Target, a Cro/C1-type HTH DNA-binding domain-containing protein from Eubacteriales: MKAYEVIKKYIDDNGIKYSHVADSIGMPRELLRRSLEGTRALKADEFIKICTVLSLDLDKFDQEQEKASA

Starting nanobody, the binder: QVQLVESGGGLVQAGGSLRLSCAASGRTSNIKITGWFRQAPGKERDIVAAISSDRPSTYYADSVKGRFTISRDNAKNTVYLQMNSLKPEDTAVYYCNAVYREEGEPRYIDSWGQGTQVTVSS

Co-folded model of the target and the binder:
């Protein structure tokens, strides 16, 4: 799975609001939505901040996602 | 606030090694993730590796897996990037980034270092 797909699945599975994530990192909500839908490339600095907000283990992207592109 | 200073860059032949250091100062206990990024001329800044401050959790870009190792020394507030088997395509300015939240602030922010040049000649 690509990095944005791992993030999207986690958010959806845990009932987290996209708006909460976007607001927590100062990212425009529409840009986050487009990135999680795969219509906008998620930037590398955004990826790291999102992982921080969600408290995601970074190795979750190493084990099952071989193309974590930013 | 957190301030970051990179060091350890330089010119090295292909196949060589370098170790980058990212020294943090200020309210370093607030840092949650520290990362190394790089930017080659004409390209966007890309992630290279990242490490969690409080867990043994790391990330590596596919292009550097098996060659680069990120580590931290909490006593020195320093994160390292050991770069082995360097290739010309690793040539870039390398930046350190730390993600944190100031006390009482609702949002996570980041700080960037000024960057250190790594040049790998063939």
């Amino acid at each position: 799975m690509k990095a944005y797909e791992v993030i999207k699945k986690y958010i959806d599975d845990n009932g987290i609001k996209y708006s909460h994530v976007a607001d927590s990192i100062g990212m425009p909500r529409e840009l986050l939505r487009r990135s999680l839908e795969g219509t906008r490339a998620l930037k590398a600095d955004e990826f790291i901040k999102i992982c921080t907000v969600l408290s995601l283990d970074l190795d979750k992207f190493d084990q099952e996602q071989e193309k974590a592109s930013a | 606030q957190v301030q970051l200073v990179e060091s350890g860059g330089g010119l090295v032949q292909a196949g060589g090694s370098l170790r980058l250091s990212c020294a943090a100062s200020g309210r370093t206990s607030n840092i949650k993730i520290t990362g190394w990024f790089r930017q080659a001329p004409g390209k966007e800044r890309d992630i290279v590796a990242a490490i969690s401050s409080d867990r043994p959790s790391t990330y590596y870009a596919d292009s550097v897996k098996g060659r680069f190792t990120i580590s931290r020394d909490n006593a020195k507030n320093t994160v390292y990037l050991q770069m082995n088997s360097l290739k010309p395509e690793d040539t870039a300015v390398y930046y350190c980034n730390a993600v944190y939240r100031e006390e009482g602030e609702p949002r996570y922010i980041d700080s960037w270092g000024q960057g250190t040049q790594v040049t790998v000649s063939s």

The site was mostly helical. It combined the target's nonpolar Phe47, Ile48, Val53, Leu58 and Phe61 with the polar Ser24 and Thr52 and the charged Asp45, Lys49 and Asp57. Both chains are numbered sequentially, without an antibody scheme. All structures and outcomes came from computation, with nothing measured at the bench. Each round made substitutions in the template, the best binder so far, and was compared with it.

## Round 1: Y59E+V99I

In CDR2, Tyr59 lay against the target's Phe47 and Phe61, while Val99 in CDR3 touched target Lys49 and Thr52. Substituting both was predicted to destabilize the complex severely. No reliable pose emerged. A carboxylate would suit the phenylalanines poorly, although the larger isoleucine may also have contributed.

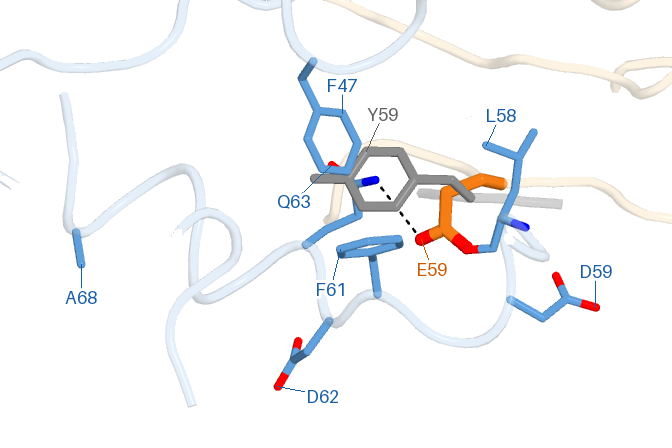
Y59E near target Phe47 and Phe61, with the old side chain in gray, the new one in orange and target residues in blue. Only one of the repeated predictions is pictured each time, with dashes for its possible hydrogen bonds; a bond that most other predictions lack is treated as absent in the text.

## Round 2: I51M+S57W

Both positions lie in CDR2, where Ile51 grazed target Leu58 and Ser57 hydrogen-bonded to its backbone. The variant ranked lower. Met51 made no lasting contact. Trp57 packed on target Asp57 and Leu58 and hydrogen-bonded to the aspartate, but the backbone bond disappeared, as did the binder's Tyr59 contact with target Phe61. The bulky ring may have displaced its neighbors.

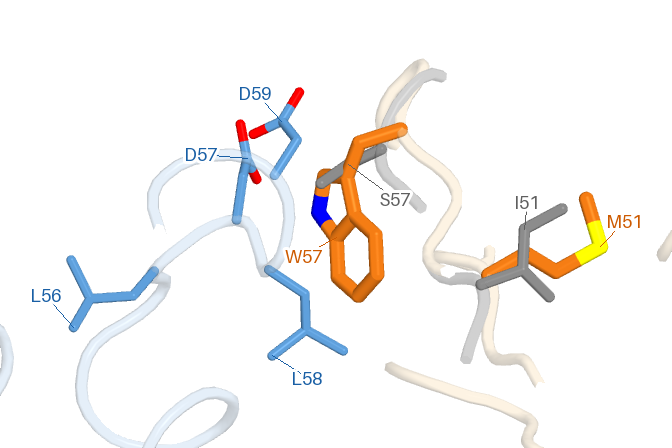
S57W and I51M near target Asp57 and Leu58.

## Round 3: I33G+P106E

Ile33 in CDR1 packed against target Ile48, Thr52 and Leu58, whereas Pro106 in CDR3 only brushed target Ser24. The model judged this variant far less likely to bind and could not place it confidently. Glycine probably left a hydrophobic gap, though its effect was not separated from the glutamate's.

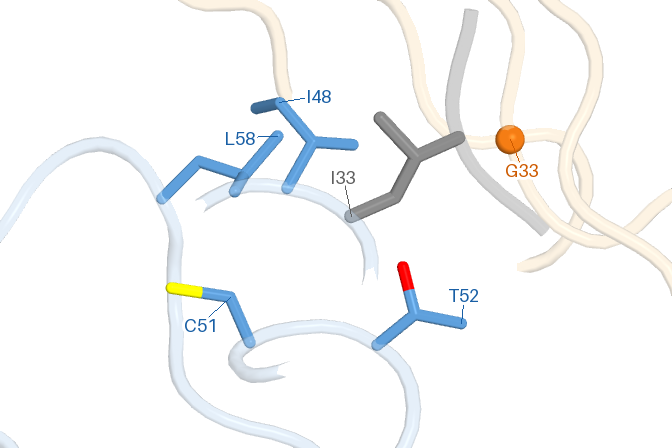
I33G near target Ile48, Thr52 and Leu58.

## Round 4: Y59W+Y108R

Alongside Tyr59, which met target Phe47 and Phe61, this round changed Tyr108 in CDR3, which packed on target Thr52 and Val53 and made a backbone-to-backbone hydrogen bond with target Ser24. The predicted effect was negative. Arg108 kept those contacts and added hydrogen bonds to Thr52. Trp59 met target Leu58 and Phe61, bonding to the latter's backbone, but both it and the binder's Ile47 lost target Phe47. The added bonds apparently could not replace the original packing.

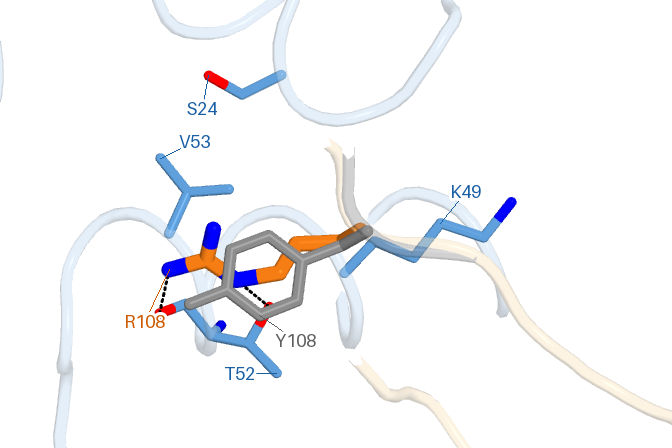
Y108R near target Ser24, Thr52 and Val53.

## Round 5: I51S+Y59A

Ile51, at the edge of target Leu58, and Tyr59, on the target's phenylalanines, both became smaller. The result was a poorer predicted binder. Ser51 remained marginal, Ala59 reached only target Leu58, and the binder's Ile47 again lost target Phe47. Uncovering the aromatic patch was the likelier cause.

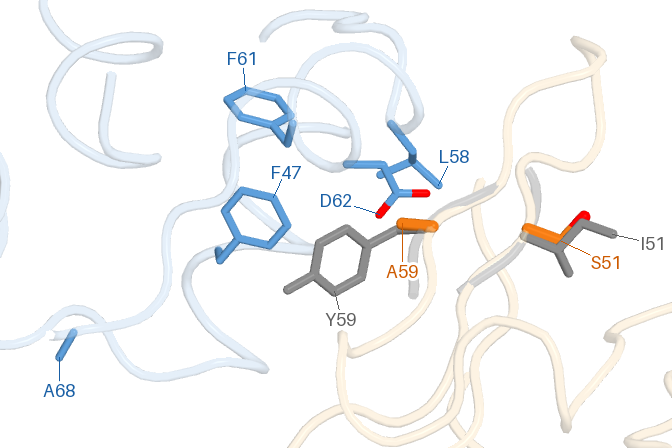
Y59A and I51S near target Phe47, Leu58 and Phe61.

## Round 6: P106S+Y108Q

Pro106 had skimmed target Ser24, and Tyr108 had covered target Thr52 and Val53. With polar replacements, the design ranked lower. Its pose was uncertain, so the loss of either proline's rigidity or tyrosine's ring could have been responsible.

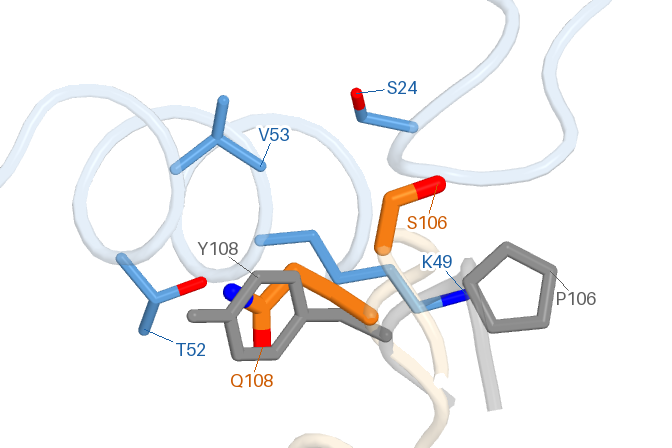
Y108Q and P106S near target Ser24, Thr52 and Val53.

## Round 7: R55L+S57W

In CDR2, Arg55 formed a salt bridge with target Asp57, and Ser57 bonded to the backbone of target Leu58. The pair of substitutions was predicted to destabilize the complex. No dependable pose resulted. Leucine cannot form a salt bridge, and Trp57 had already accompanied a decline, so either might have been to blame.

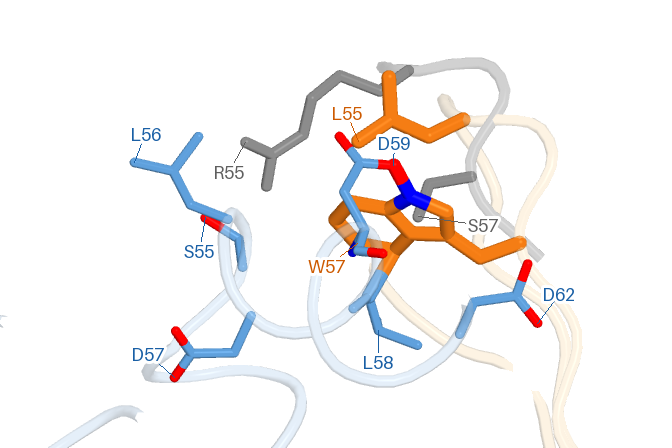
S57W and R55L near target Asp57 and Leu58.

## Round 8: K32E+A50I

Lys32 in CDR1 rested on target Thr52, and Ala50 in CDR2 scarcely reached target Ile48 and Leu58. The ranking was essentially unchanged, and the template stayed. Glu32 still touched Thr52, while Ile50 packed on both nonpolar residues. Losses elsewhere, including the binder's Ile33 contact with target Leu58, may have offset that gain.

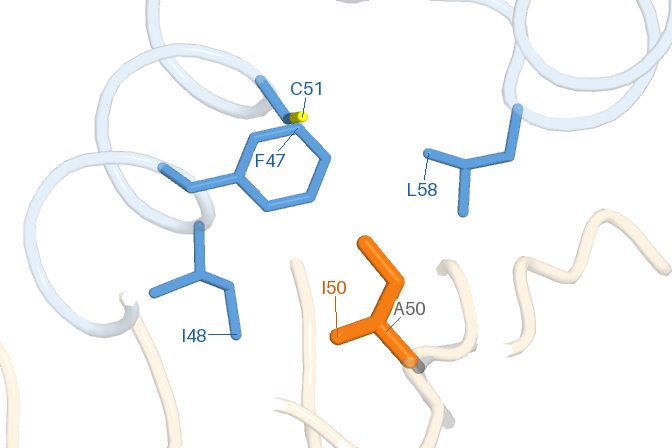
A50I near target Ile48 and Leu58.

## Round 9: N30L+R107L

Asn30 in CDR1 had no persistent contact, while Arg107 in CDR3 lay on target Ser24 and Gly26. The predicted effect was neutral, and neither substitution was kept. Leu30 stayed clear of the target, and Leu107 packed on target Ser24 and Ile25, suggesting that this edge needed no positive charge.

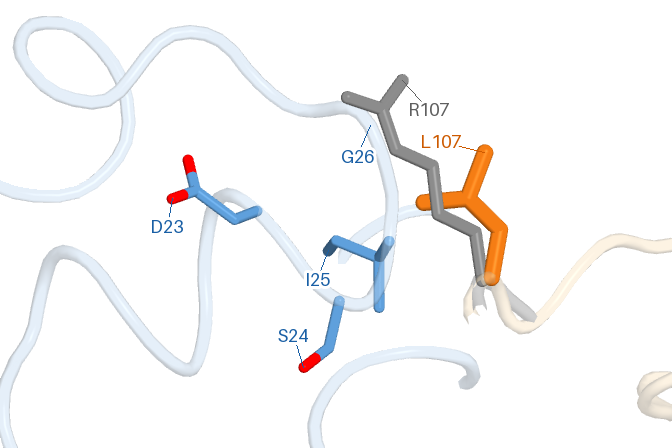
R107L near target Ser24, Ile25 and Gly26.

## Round 10: P106M+Y108L

Nonpolar residues replaced Pro106, beside target Ser24, and Tyr108, over target Thr52 and Val53. By the model, binding became less likely. Met106 only grazed target His20 and Ser24. Leu108 preserved the tyrosine's contacts and added target Lys49, so the contacts did not explain the decline.

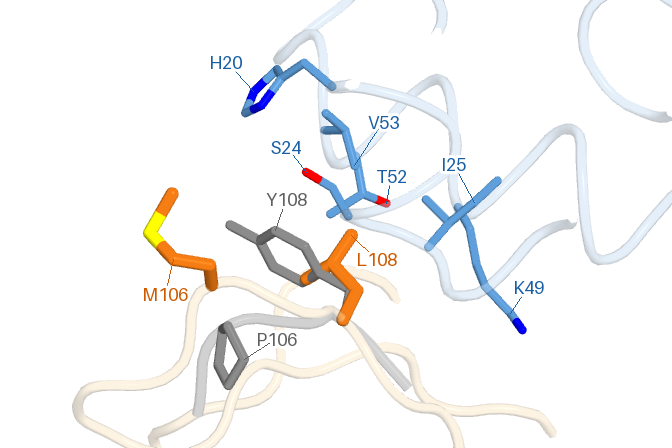
Y108L and P106M near target His20, Ser24, Thr52 and Val53.

## Round 11: T58A+Y108R

Thr58 in CDR2 lightly touched target Leu58, Asp59 and Asp62, and Tyr108 spanned target Ser24, Thr52 and Val53. This combination ranked below the template. Ala58 remained peripheral, and Arg108 again hydrogen-bonded to Thr52. As in round 4, the binder's Ile47 lost target Phe47 and its Arg107 lost target Gly26, hinting that Arg108 shifted the fit.

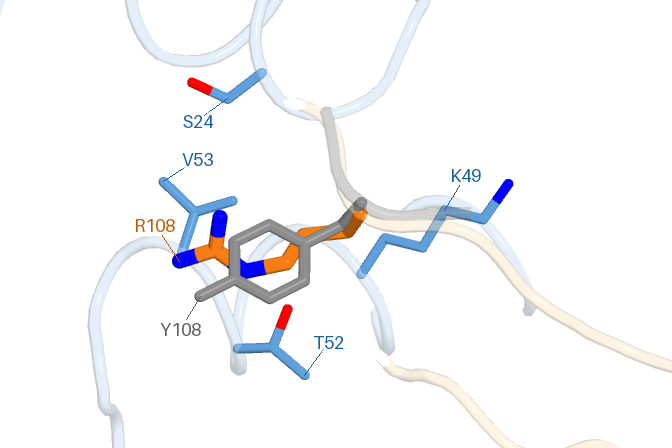
Y108R near target Ser24, Thr52 and Val53.

## Round 12: Y108W+D110E

Tyr108 sat on target Thr52 and Val53. Nearby in CDR3, Asp110 formed a salt bridge with target Lys49 but lay close to the like-charged target Asp45. Enlarging both gave a poorer predicted binder. Without a trustworthy pose, crowding by either side chain was only a conjecture.

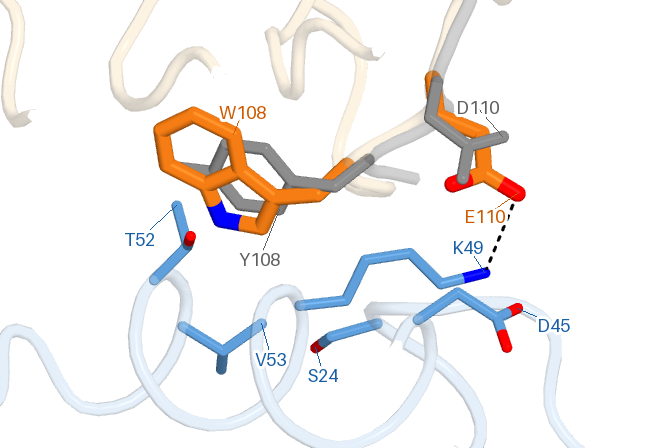
Y108W and D110E near target Asp45, Lys49, Thr52 and Val53.

## Round 13: Y59S+Y108E

These substitutions removed the rings that covered target Phe47 and Phe61 and target Thr52 and Val53, respectively. The predicted effect was strongly negative. The model found no convincing pose, plausibly because packing was lost at two separate patches.

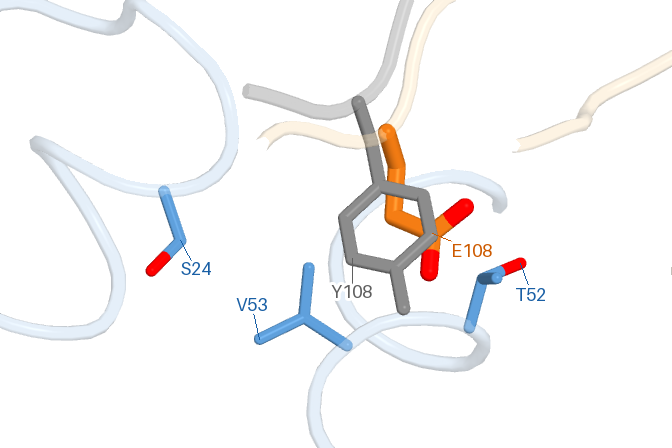
Y108E near target Ser24, Thr52 and Val53.

## Round 14: S52R+D110G

Ser52 in CDR2 had only slight contact with target Leu58, and Asp110 sat near both target Lys49 and Asp45. The substitutions were predicted to stabilize the complex, and this variant became the template. Arg52 packed on target Ser55 and Leu58 and hydrogen-bonded to the backbone of target Leu56. Gly110 gave up the salt bridge but also the repulsion from Asp45. Arginine's reach, the removed charge or both may have outweighed packing lost by the binder's Ile33 and Ile47.

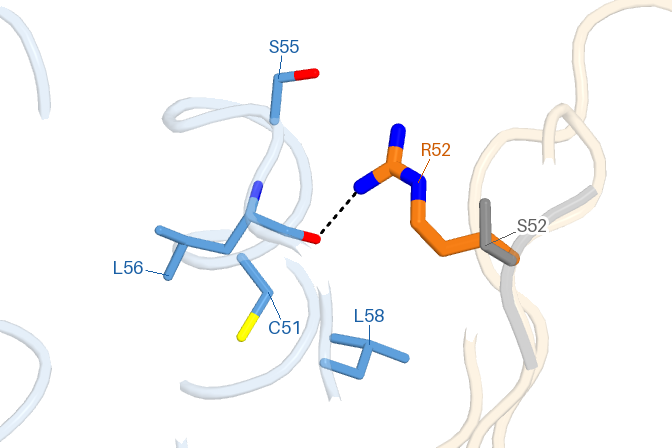
S52R near target Ser55, Leu56 and Leu58.

## Round 15: T58W+I109E

Thr58 bordered target Leu58 and Asp59, and Ile109 in CDR3 bordered target Lys49. The variant ranked about level with the template and was not retained. Both new side chains remained marginal, and Glu109 formed no salt bridge, probably leaving little to gain or lose.

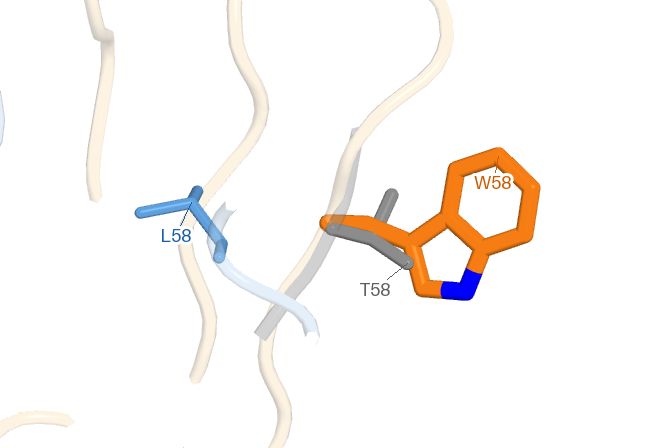
T58W near target Leu58.

## Round 16: V99N+R107L

Val99 now packed on target Ile48, Lys49 and Thr52, and Arg107 on target Ser24 and Gly26. Their replacement yielded a better predicted binder, which was carried forward. Asn99 kept Ile48 and Thr52, Leu107 skimmed target Asp23 through Gly26, and the binder's Ile33 and Ile47 regained their lost packing. R107L had been part of a neutral pair, which suggested that Asn99 helped the interface settle, but the templates differed.

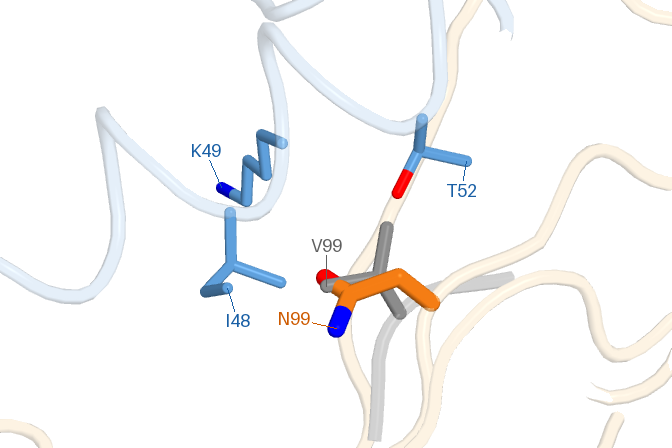
V99N near target Ile48, Lys49 and Thr52.

## Round 17: I33L+Y100N

Ile33 contacted target Ile48, Cys51, Thr52 and Leu58, while Tyr100 in CDR3 just reached target Thr52. The design ranked far lower. Neither new residue held Thr52, and the binder's Tyr108 lost target Val53. Isoleucine's branching may have fitted better than leucine's, or Tyr100 may have supported the loop.

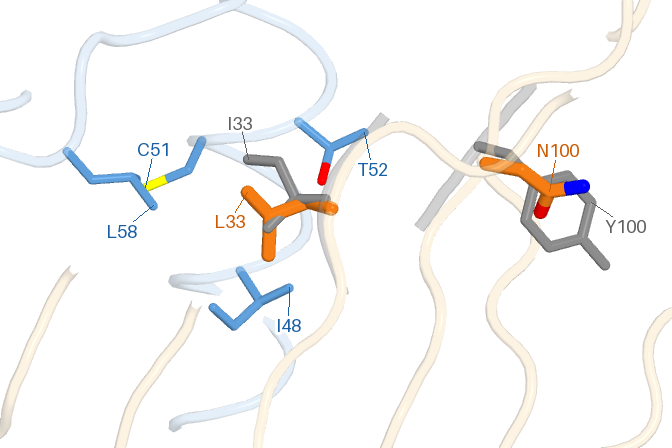
I33L and Y100N near target Ile48, Cys51, Thr52 and Leu58.

## Round 18: T58Y+G110S

Thr58 lay at the margin of target Leu58 and Asp59, and Gly110 at that of target Lys49. The predicted effect was positive, making this the new template. Tyr58 additionally brushed target Asp62, Ser110 remained peripheral, and the binder's Ile47 lost target Ala44. These contacts offered no clear explanation, although serine might have steadied CDR3.

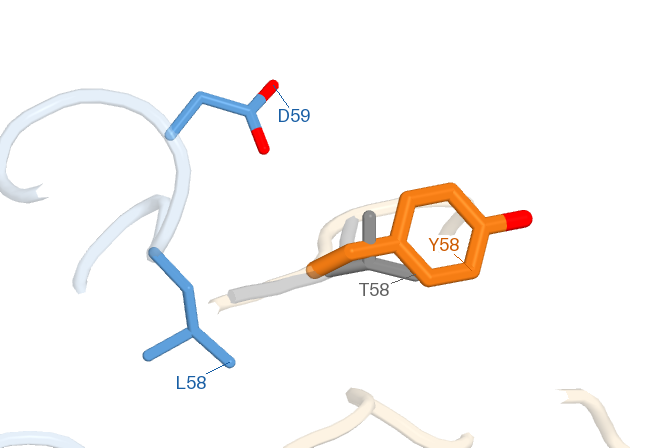
T58Y near target Leu58 and Asp59.

## The resulting design

The round 18 design was the best overall. It carried S52R+T58Y+V99N+R107L+D110S, ranked far above the starting nanobody and had a confidently predicted interface.

Final sequence: QVQLVESGGGLVQAGGSLRLSCAASGRTSNIKITGWFRQAPGKERDIVAAIRSDRPSYYYADSVKGRFTISRDNAKNTVYLQMNSLKPEDTAVYYCNANYREEGEPLYISSWGQGTQVTVSS

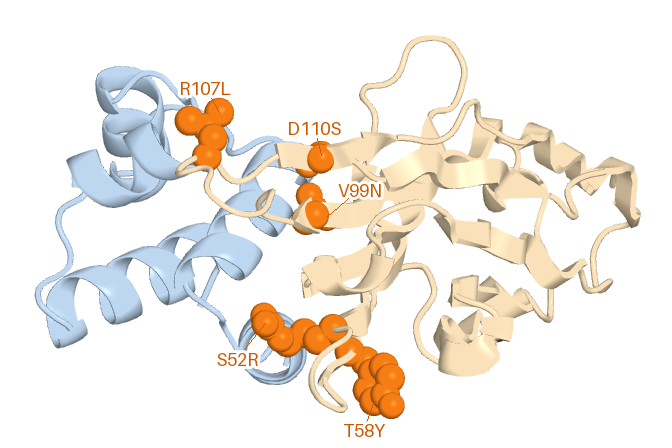
The final complex, with the target in pale blue, the binder in pale orange and side chains that differ from the start as orange spheres.

Because substitutions came in pairs, preferences at single positions remain inferences. The predictions favored Ile33 against target Ile48, Cys51, Thr52 and Leu58, Tyr59 over target Phe47 and Phe61, and Tyr108 on target Thr52 and Val53. Every variant that altered one of these ranked lower, even with a similar side chain. The framework's Phe37, Ile47 and Trp112 supplied further packing along target Ala44 to Ile48 and were never varied.

Along the target's Ser55 to Leu58, the favored binder offered long, positive arginines at 52 and 55 and a small hydrogen-bonding serine at 57. It carried a compact asparagine at 99 and a small, uncharged residue at 110, near target Asp45, while positions 58 and 107 tolerated varied chemistry. The predictions argued against tryptophan at 57, against restoring an acid at 110, and above all against trading the fit of Ile33 or the tyrosines at 59 and 108 for other shapes or extra hydrogen bonds.